The antibody covers a largely helical surface on the small subunit of bacterial exodeoxyribonuclease 7, where leucine, isoleucine, methionine and tryptophan side chains lie among several glutamates, and a short loop joins two helices. All the structures and effects described here are computational predictions, judged at the interface, and none has been measured.

Target sequence: MTSDDSPTTADPAPVGDLSYEQARDELVALVSRIESGQVPLEEAMGLWERGEELAAHCQGKLDAAQETLDRATDRGEGVGADGDTDSTETTQPADQP

Starting Fv: VH: QVQLQESGPGLVKPSETLSLTCTVSGFDISISFLHWVRQAPGKGLEWLGVIYLKGRTEYNTPFTSRLTISVDTSKNQFSLKLSSVTAADTAVYYCARQRGRAFAHWGQGTLVTVSS VL: EIVLTQSPDFQSVTPKEKVTITCRASQSVGTLLHWYQQKPDQSPKLLIKHASTLQSGIPSRFSGSGSGTDFTLTINSLEAEDAATYYCQQIVKAPLTFGQGTKLEIK

The two are predicted to dock like this:
């Protein structure tokens, strides 16, 4: 019974403190809870708000990793596909959010 | 950019069904909380209901027997049907998209008049 | 149902003055209260979420405060473009409800 009860611990960790993997795992679990249909609307809205924060955090971690890769590529003597090839040089490589 | 736009007949006869569609773009309709809100002329805002995620709905209490909200993800549309309308249902109808817990994006609204 | 009561219903105000609008909830909503502005013939526009968080693109003369049952929207140094109707909204419990509105006109 207690193993599948609602959380009895303190508030969840601030999203900013989570690793990418922690945020991803919490986001997946959170979406699964909402999709289960077991939560009332009021709770679903709160979970959704945190889910949007988790998704933004995950995206921020991915963007930071991409920037690190771009810098290493520049220093690694032009093996970068982004700036050193003549095809689709993407000074706007991330049109994604 | 996020856009929502209501469409449907502006005039509906009493006792018939009011039917509106909100066409959306700029976000994934299938993982969204989408609301209908109305405003009678000269009056305030009244929440009608929400459809979210895999088609779950919640309706404001006075409307539970008359209101249906549905979604068609292939057309990027969600819809409102309100049956057995009276003059009291004359209003501007808005669709709105929730971000977090706030209605951050609204359609421009469409006036529906219930008249003989 | 949580009833939100705004005060005043209507106020005629002079530009550059400070305007205060209140919203009182019939039961606690914590900080889950939002403020919207609606200009004539336009859709509502989100100004402030969670009682006090000013939304991007909204002038800093707008601010919000409060928690529990008593909330305030403040416009410091009113501009003519601020003539509109203002609504509070609670989102803590279905049915989601709005205040009856406060209409501001410029003298």
């Amino acid at each position: 019974m207690t193993s599948d009860d609602s959380p009895t611990t303190a508030d969840p960790a601030p999203v900013g403190d989570l690793s990418y993997e922690q945020a991803r795992d919490e986001l997946v679990a959170l979406v699964s809870r909402i999709e289960s249909g077991q939560v009332p609307l009021e709770e679903a809205m709160g979970l959704w708000e945190r889910g949007e924060e988790l998704a933004a955090h995950c995206q921020g971690k991915l963007d930071a990793a991409q920037e690190t890769l771009d810098r290493a590529t520049d220093r690694g003597e032009g093996v970068g596909a982004d700036g050193d090839t003549d095809s689709t040089e993407t000074t706007q490589p991330a049109d994604q959010p | 950019q996020v856009q929502l736009q209501e469409s449907g007949p502006g005039l509906v006869k009493p006792s018939e069904t009011l039917s509106l569609t909100c066409t959306v773009s700029g976000f994934d309709i299938s993982i969204s909380f989408l609301h209908w809100v109305r405003q009678a002329p000269g009056k305030g805002l009244e929440w009608l209901g929400v459809i979210y995620l895999k088609g779950r709905t919640e309706y404001n209490t006075p409307f539970t027997s008359r209101l249906t909200i549905s979604v068609d993800t292939s057309k990027n549309q969600f819809s409102l049907k309100l049956s057995s309308v009276t003059a009291a249902d004359t209003a501007v109808y808005y669709c709105a998209r929730q971000r977090g817990r706030a209605f951050a994006h609204w359609g421009q609204g469409t006036l529906v008049t219930v008249s003989s | 149902e949580i009833v939100l009561t705004q005060s005043p219903d209507f106020q005629s105000v002079t530009p550059k003055e400070k305007v205060t609008i209140t919203c009182r909830a019939s039961q606690s909503v914590g900080t889950l209260l939002h403020w919207y502005q609606q200009k004539p013939d336009q859709s509502p526009k989100l100004l402030i979420k969670h009682a006090s968080t000013l939304q991007s693109g909204i002038p800093s003369r707008f601010s919000g405060s409060g928690s529990g049952t008593d909330f305030t929207l403040t416009i410091n140094s009113l501009e003519a473009e601020d003539a509109a109707t203002y609504y509070c909204q609670q989102i803590v419990k279905a049915p989601l409800t709005f205040g009856q509105g406060t209409k501001l006109e410029i003298k």

Numbering runs sequentially along each chain and follows no antibody scheme. Antibody residues always carry VH or VL, and unprefixed residues belong to the target. Each candidate is built on the baseline, the best design so far, and compared with it.

The first candidate is VH R101→H, in CDR-H3, where the arginine lies against M45 and E49 and forms a salt bridge with the latter. By the model, it is far less likely to bind. No reliable pose emerges, so there are no new contacts to inspect. Histidine is shorter and mostly neutral, and probably cannot replace the arginine's combination of reach, packing and charge.

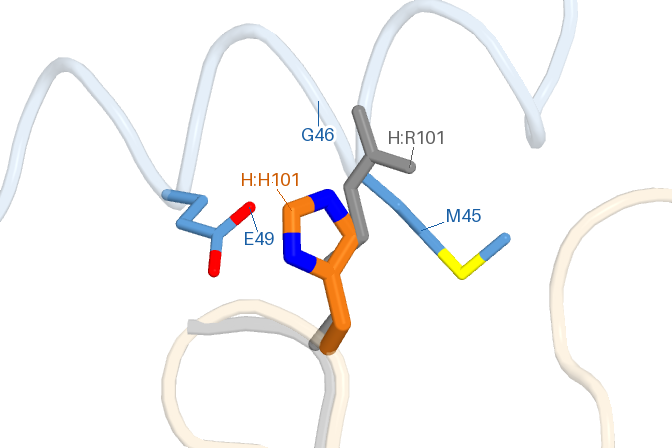
VH R101→H laid onto the baseline pose, with the old side chain in gray, the new one in orange, and target M45, G46 and E49 in blue. Only one of the repeated predictions is pictured each time, with dashes for its possible hydrogen bonds; the text goes by what most predictions agree on, which may be fewer bonds.

VH F33→V edits a CDR-H1 ring that touches L41, A44, M45 and W48. The predicted chance of binding falls steeply, and the model cannot place the antibody with confidence. A small, branched valine presumably leaves much of this hydrophobic patch uncovered.

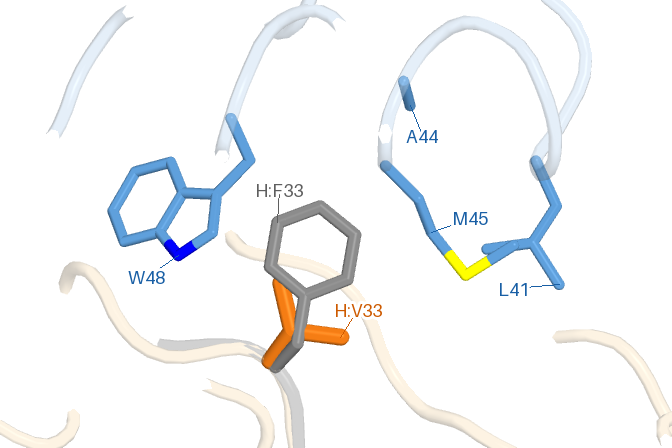
VH F33→V laid onto the baseline pose, beside target L41, A44, M45 and W48.

VH F33→Y adds a hydroxyl to the same ring, amid the same nonpolar neighbours. This candidate too is much less likely to bind in the model, and its pose is uncertain. The hydroxyl may crowd the site or be buried without a partner. Together with the valine result, this suggests a position sensitive to both size and polarity.

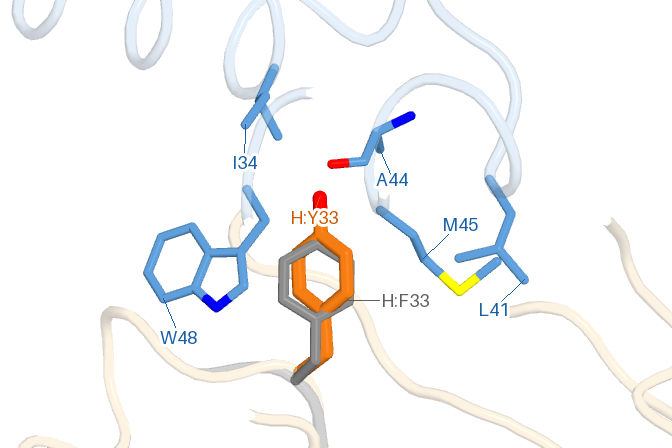
VH F33→Y laid onto the baseline pose, among target I34, L41, A44, M45 and W48.

In CDR-H2, VH Y52→L replaces a tyrosine that rests on L41. The model makes this candidate far more likely to bind, and it becomes the baseline. The leucine itself only grazes I34, E35 and L41, but its neighbours engage: VH L53 adds contacts with V31 and E35, and the VH K54 backbone hydrogen-bonds to E35. Meanwhile VH F33 leaves L41, and hydrogen bonds from VH R56 to the E35 backbone and from VL H50 to E49 disappear. The bulky tyrosine may have kept the loop from settling against the target.

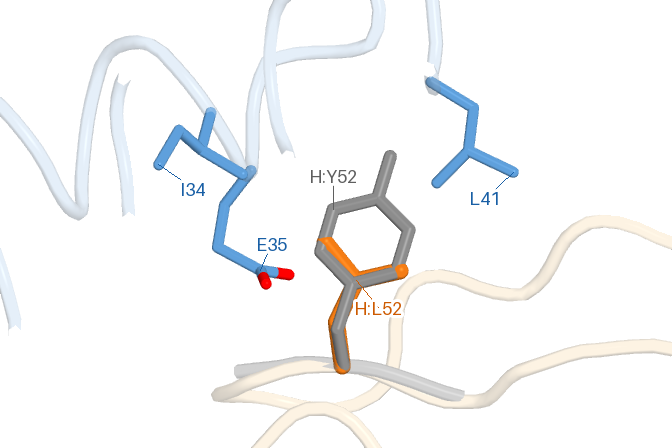
VH Y52→L near target I34, E35 and L41, with the previous antibody laid onto the new pose.

VH R99→L removes a CDR-H3 charge that formed a salt bridge with E52 at the start, although in the current baseline the arginine simply lies against it. Binding is about as likely as before, by the model, and the edit is not kept. Leucine also leans on E52, which suggests that this contact needs no positive charge.

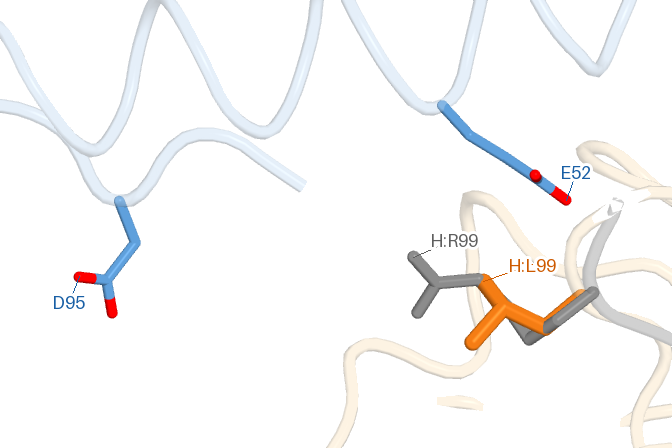
VH R99→L, shown with target E52 and D95.

Next door, VH G100→H puts a side chain on a glycine whose backbone hydrogen-bonds to E52. The modelled likelihood of binding hardly moves, so glycine stays. The bond survives, as a main-chain interaction can. VH R101 gains a hydrogen bond to the E42 backbone while losing its G46 contact and E49 salt bridge, and VH Q98 leaves M45. These changes apparently balance.

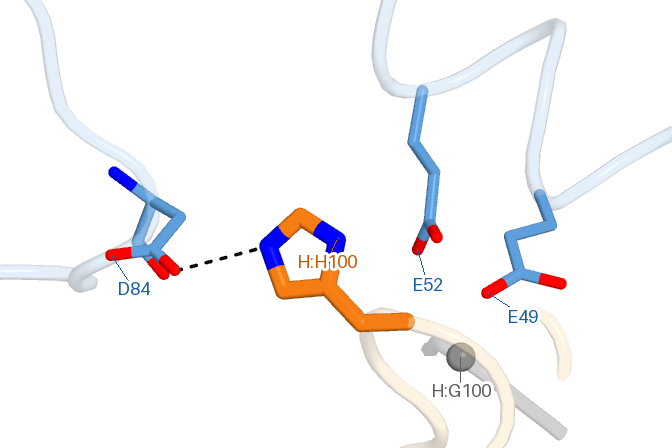
VH G100→H, shown with target E49 and E52.

VH R56→Y + VH A104→S + VL L96→Y spans three loops. The CDR-H2 arginine hydrogen-bonds to the backbone of I34 and V39, bonds to E35 through its own backbone, and touches G37. The CDR-H3 alanine has no consistent target contact, and the CDR-L3 leucine sits against M45. By the model, the combination is far less likely to bind, and it yields no dependable pose. Either tyrosine could crowd the interface, but the effects cannot be separated.

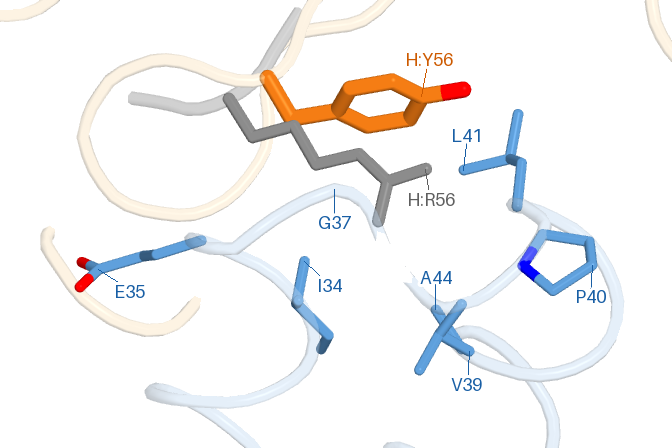
VH R56→Y, shown with target I34, E35, G37, V39 and their neighbours.

The next candidate is VH V50→I + VH L53→I + VH R99→N. In CDR-H2, the valine touches L41 and the leucine spans V31, I34, E35 and W48, while the CDR-H3 arginine meets E52. Binding becomes less likely in the model. VH I50 keeps L41, which VH L52 now also contacts, but VH I53 loses E35 and VH N99 scarcely reaches E52. Also gone are the VH K54 bond to E35, the VH Q98 contact with M45 and the VH R101 salt bridge. Altered packing in CDR-H2 is a plausible cause, though no edit is isolated.

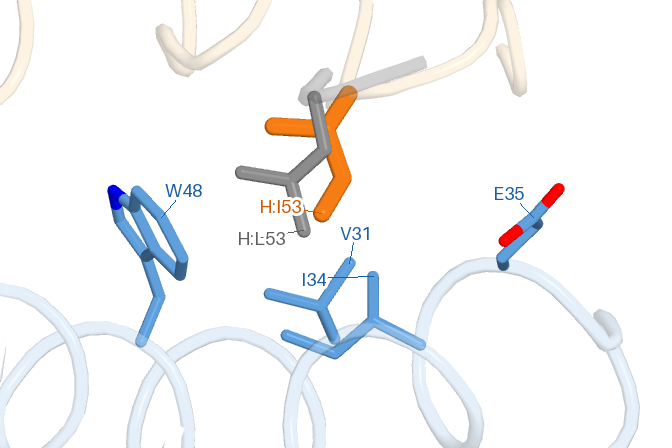
VH L53→I, shown with target V31, I34, E35 and W48.

VL I91→Y changes a CDR-L3 residue that sits against M45. The model rates this candidate less likely to bind. Tyrosine still contacts M45, and VL H50 regains its hydrogen bond to E49, but VH Q98 loses touch with M45. The larger ring may disturb the way the two chains fit around the methionine.

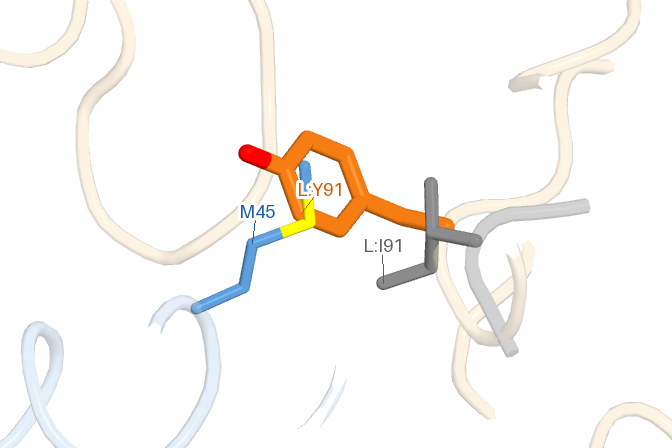
VL I91→Y beside target M45.

In VH K54→N + VH R56→N + VH A102→S, the CDR-H2 lysine touches V31 and E35 and bonds to E35 through its backbone. The arginine hydrogen-bonds with I34, E35 and V39, and the CDR-H3 alanine makes no lasting contact. The predicted likelihood of binding drops. VH N54 retains only its packing against E35, and VH N56 merely brushes I34, E35 and G37. Elsewhere VH F33 picks up I34, VL H50 bonds to E49, and VH R101 leaves G46. Shortening two CDR-H2 side chains together may loosen that loop's hold, although the serine could also contribute.

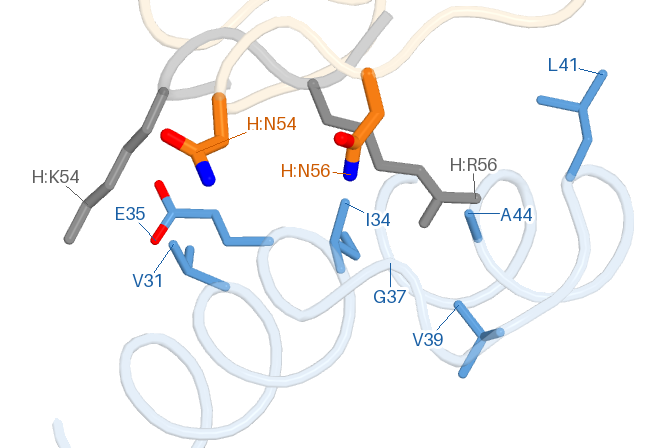
VH K54→N and VH R56→N, shown with target V31, I34, E35, G37 and V39.

VH R56→N now comes alone, replacing the arginine that reaches along I34, E35, G37 and V39. By the model it is no more or less likely to bind, and the baseline stands. Here asparagine hydrogen-bonds to the backbone of I34 and E35, apparently doing enough of the arginine's job. VH F33 trades M45 for I34 and VH L52 gains L41, while VH I31 loses W48 and VH L53 loses V31. The previous candidate's decline therefore seems to involve its other edits, alone or in combination with this one.

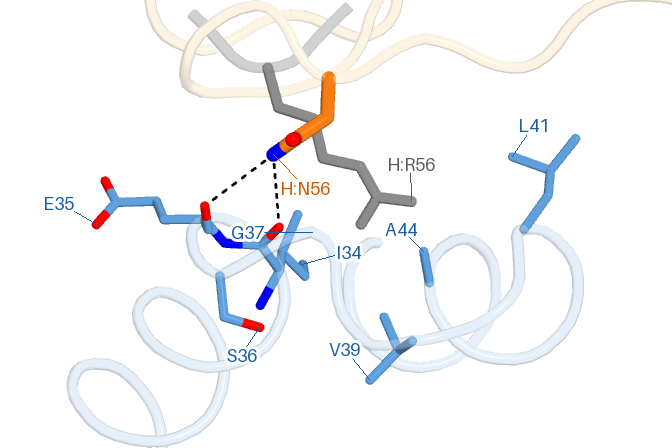
VH R56→N, shown with target I34, E35, S36, G37 and V39.

VH I31→L exchanges one isomer for another at a CDR-H1 position touching W48. This candidate is more likely to bind, by the model, and takes over as the baseline. Leucine keeps the W48 contact, VH L52 closes onto L41, and VH R101 loses its salt bridge to E49. Moving the branch one carbon away from the backbone may improve the fit against the indole, though the contacts alone do not show why.

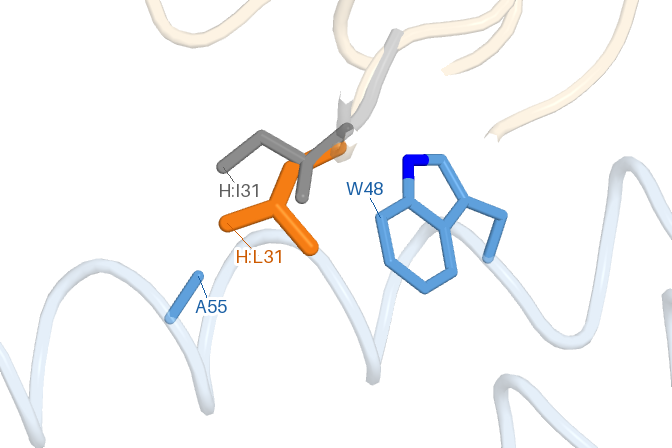
VH I31→L, shown with target W48 and A55.

VH G55→S + VH G100→Q + VL V92→M alters a CDR-H2 glycine that skims E35, the CDR-H3 glycine bonded to E52, and a CDR-L3 valine just within reach of E42. The modelled chance of binding rises, and all three edits enter the baseline. VH S55 hydrogen-bonds to E35, VH Q100 preserves the backbone bond to E52, and VL M92 remains peripheral. The VH R101 salt bridge returns, while VH K54 gives up E35 and VH L52 eases off L41. A small hydroxyl suits a glutamate neighbour and offers an attractive explanation, but the gain belongs to the set.

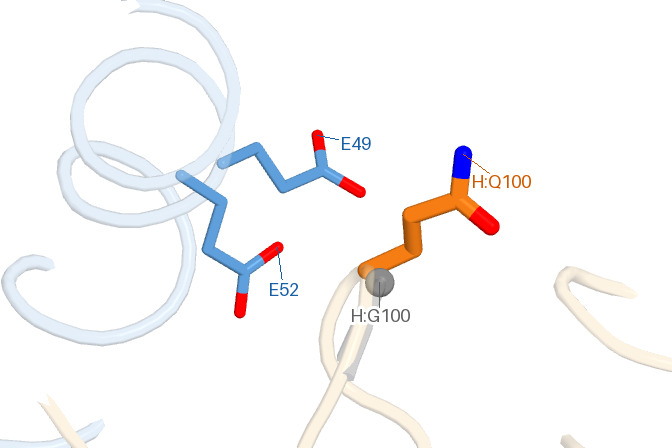
VH G100→Q, shown with target E49 and E52.

VH L31→V + VL I91→Y + VL K93→H edits the leucine on W48, the isoleucine on M45, and a CDR-L3 lysine that grazes E42. The result is less likely to bind, according to the model. Each replacement keeps its predecessor's contact, but framework VH W47 and VH V50 both lose L41 as VH L52 gains it, and VH R99 leaves E52. The tyrosine was unfavourable alone and is a reasonable suspect, while the shorter valine may add to the cost.

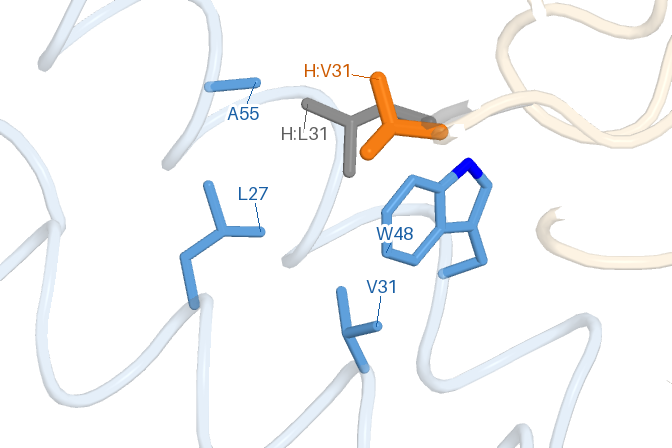
VH L31→V, shown with target L27, V31, W48 and A55.

VH R99→G + VL M92→H + VL K93→S changes the arginine lying against E52 and two residues at the fringe of E42. The model finds binding about equally likely, and none of the edits is carried forward. Glycine has only a glancing contact with E52, and both VL positions stay marginal. Since two positive charges go with no evident penalty, these side chains probably contribute little.

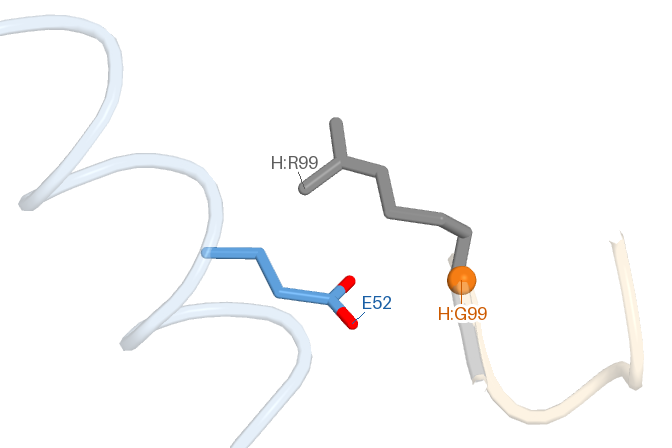
VH R99→G beside target E52.

VH L53→W enlarges the CDR-H2 residue that covers V31, I34, E35 and W48. Predicted binding becomes less likely. Tryptophan reaches the same residues, but VH L31 loses W48, VH W47 loses L41, and the VH S55 bond to E35 breaks. A VH R99 salt bridge to E52 and a VH R101 hydrogen bond to the E42 backbone appear without making up the difference. The indole seems to fit only by displacing other contacts.

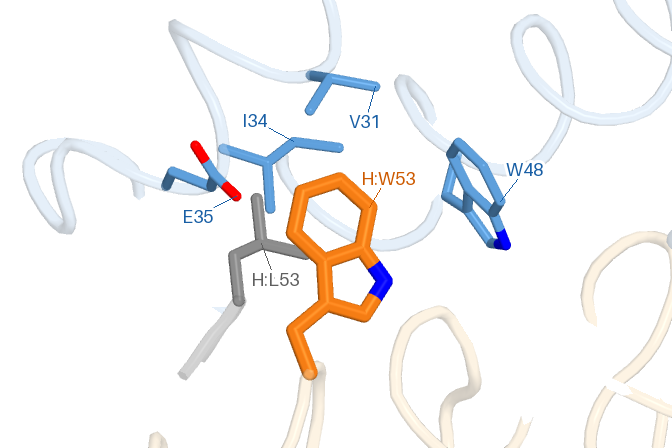
VH L53→W, shown with target V31, I34, E35 and W48.

VH R99→E reverses the charge of the side chain resting on E52. By the model, the chance of binding is essentially unchanged, and arginine is retained. The glutamate makes only faint contact with E52, and may avoid repulsion by turning toward solvent.

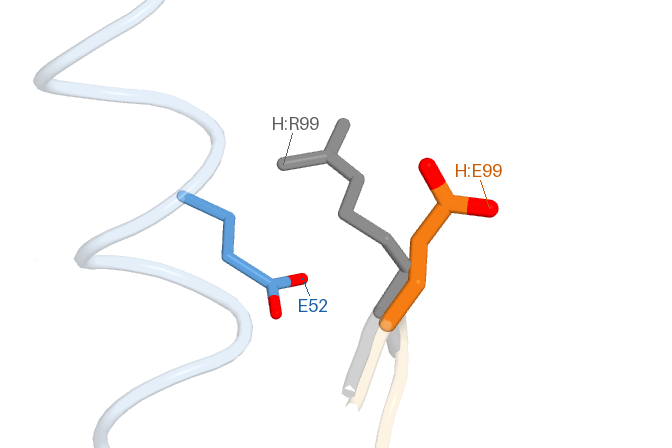
VH R99→E beside target E52.

VL K93→R keeps the positive charge at a position that just brushes E42. This candidate is about as likely to bind as the baseline in the model, and is not adopted. Arginine stays as marginal to E42 as lysine was, which fits a position at the edge of the interface.

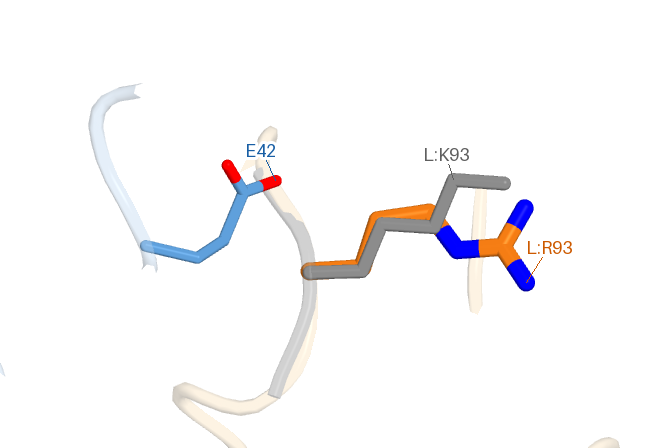
VL K93→R beside target E42.

The best design overall carries VH I31→L + VH Y52→L + VH G55→S + VH G100→Q + VL V92→M. By the model it is far more likely to bind than the starting Fv, and its interface is predicted with confidence.

Final Fv: VH: QVQLQESGPGLVKPSETLSLTCTVSGFDISLSFLHWVRQAPGKGLEWLGVILLKSRTEYNTPFTSRLTISVDTSKNQFSLKLSSVTAADTAVYYCARQRQRAFAHWGQGTLVTVSS VL: EIVLTQSPDFQSVTPKEKVTITCRASQSVGTLLHWYQQKPDQSPKLLIKHASTLQSGIPSRFSGSGSGTDFTLTINSLEAEDAATYYCQQIMKAPLTFGQGTKLEIK

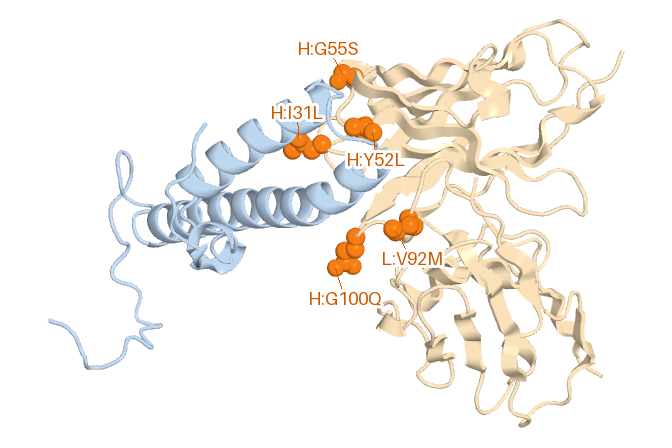
The whole final complex, with the target in pale blue, the antibody in pale orange, and the side chains that differ from the start as orange spheres.

The predictions favour a binder that covers this target's hydrophobic patch with closely sized nonpolar side chains. That means phenylalanine at VH 33 against A44, M45 and W48, leucine at VH 31 on W48, and leucine at VH 53 across V31, I34, E35 and W48. VL I91 and VL L96 meet M45, while VH W47 and VH V50 cover L41. At VH 52, leucine is strongly preferred to tyrosine despite making little contact itself.

Around that patch, the model favours the long, positive VH R101 across M45 and E49, and a hydrogen-bonding side chain at VH 56, either arginine or asparagine, for the target backbone near I34. Serine at VH 55 offers E35 a partner, although its benefit is seen only alongside other edits. The hydrogen bonds to E52 and E42 come from the main chain at VH 100 and VL 94. The side chains at VH 99, VH 100, VL 92 and VL 93 tolerate variety, so a nearby glutamate does not by itself call for a positive charge.

What the predictions advise against is shrinking or hydroxylating VH F33, replacing VH R101 with histidine, and putting bulky aromatics at VH 52, VH 53 or VL 91, where aliphatic side chains appear to leave more room for their neighbours to reach the target.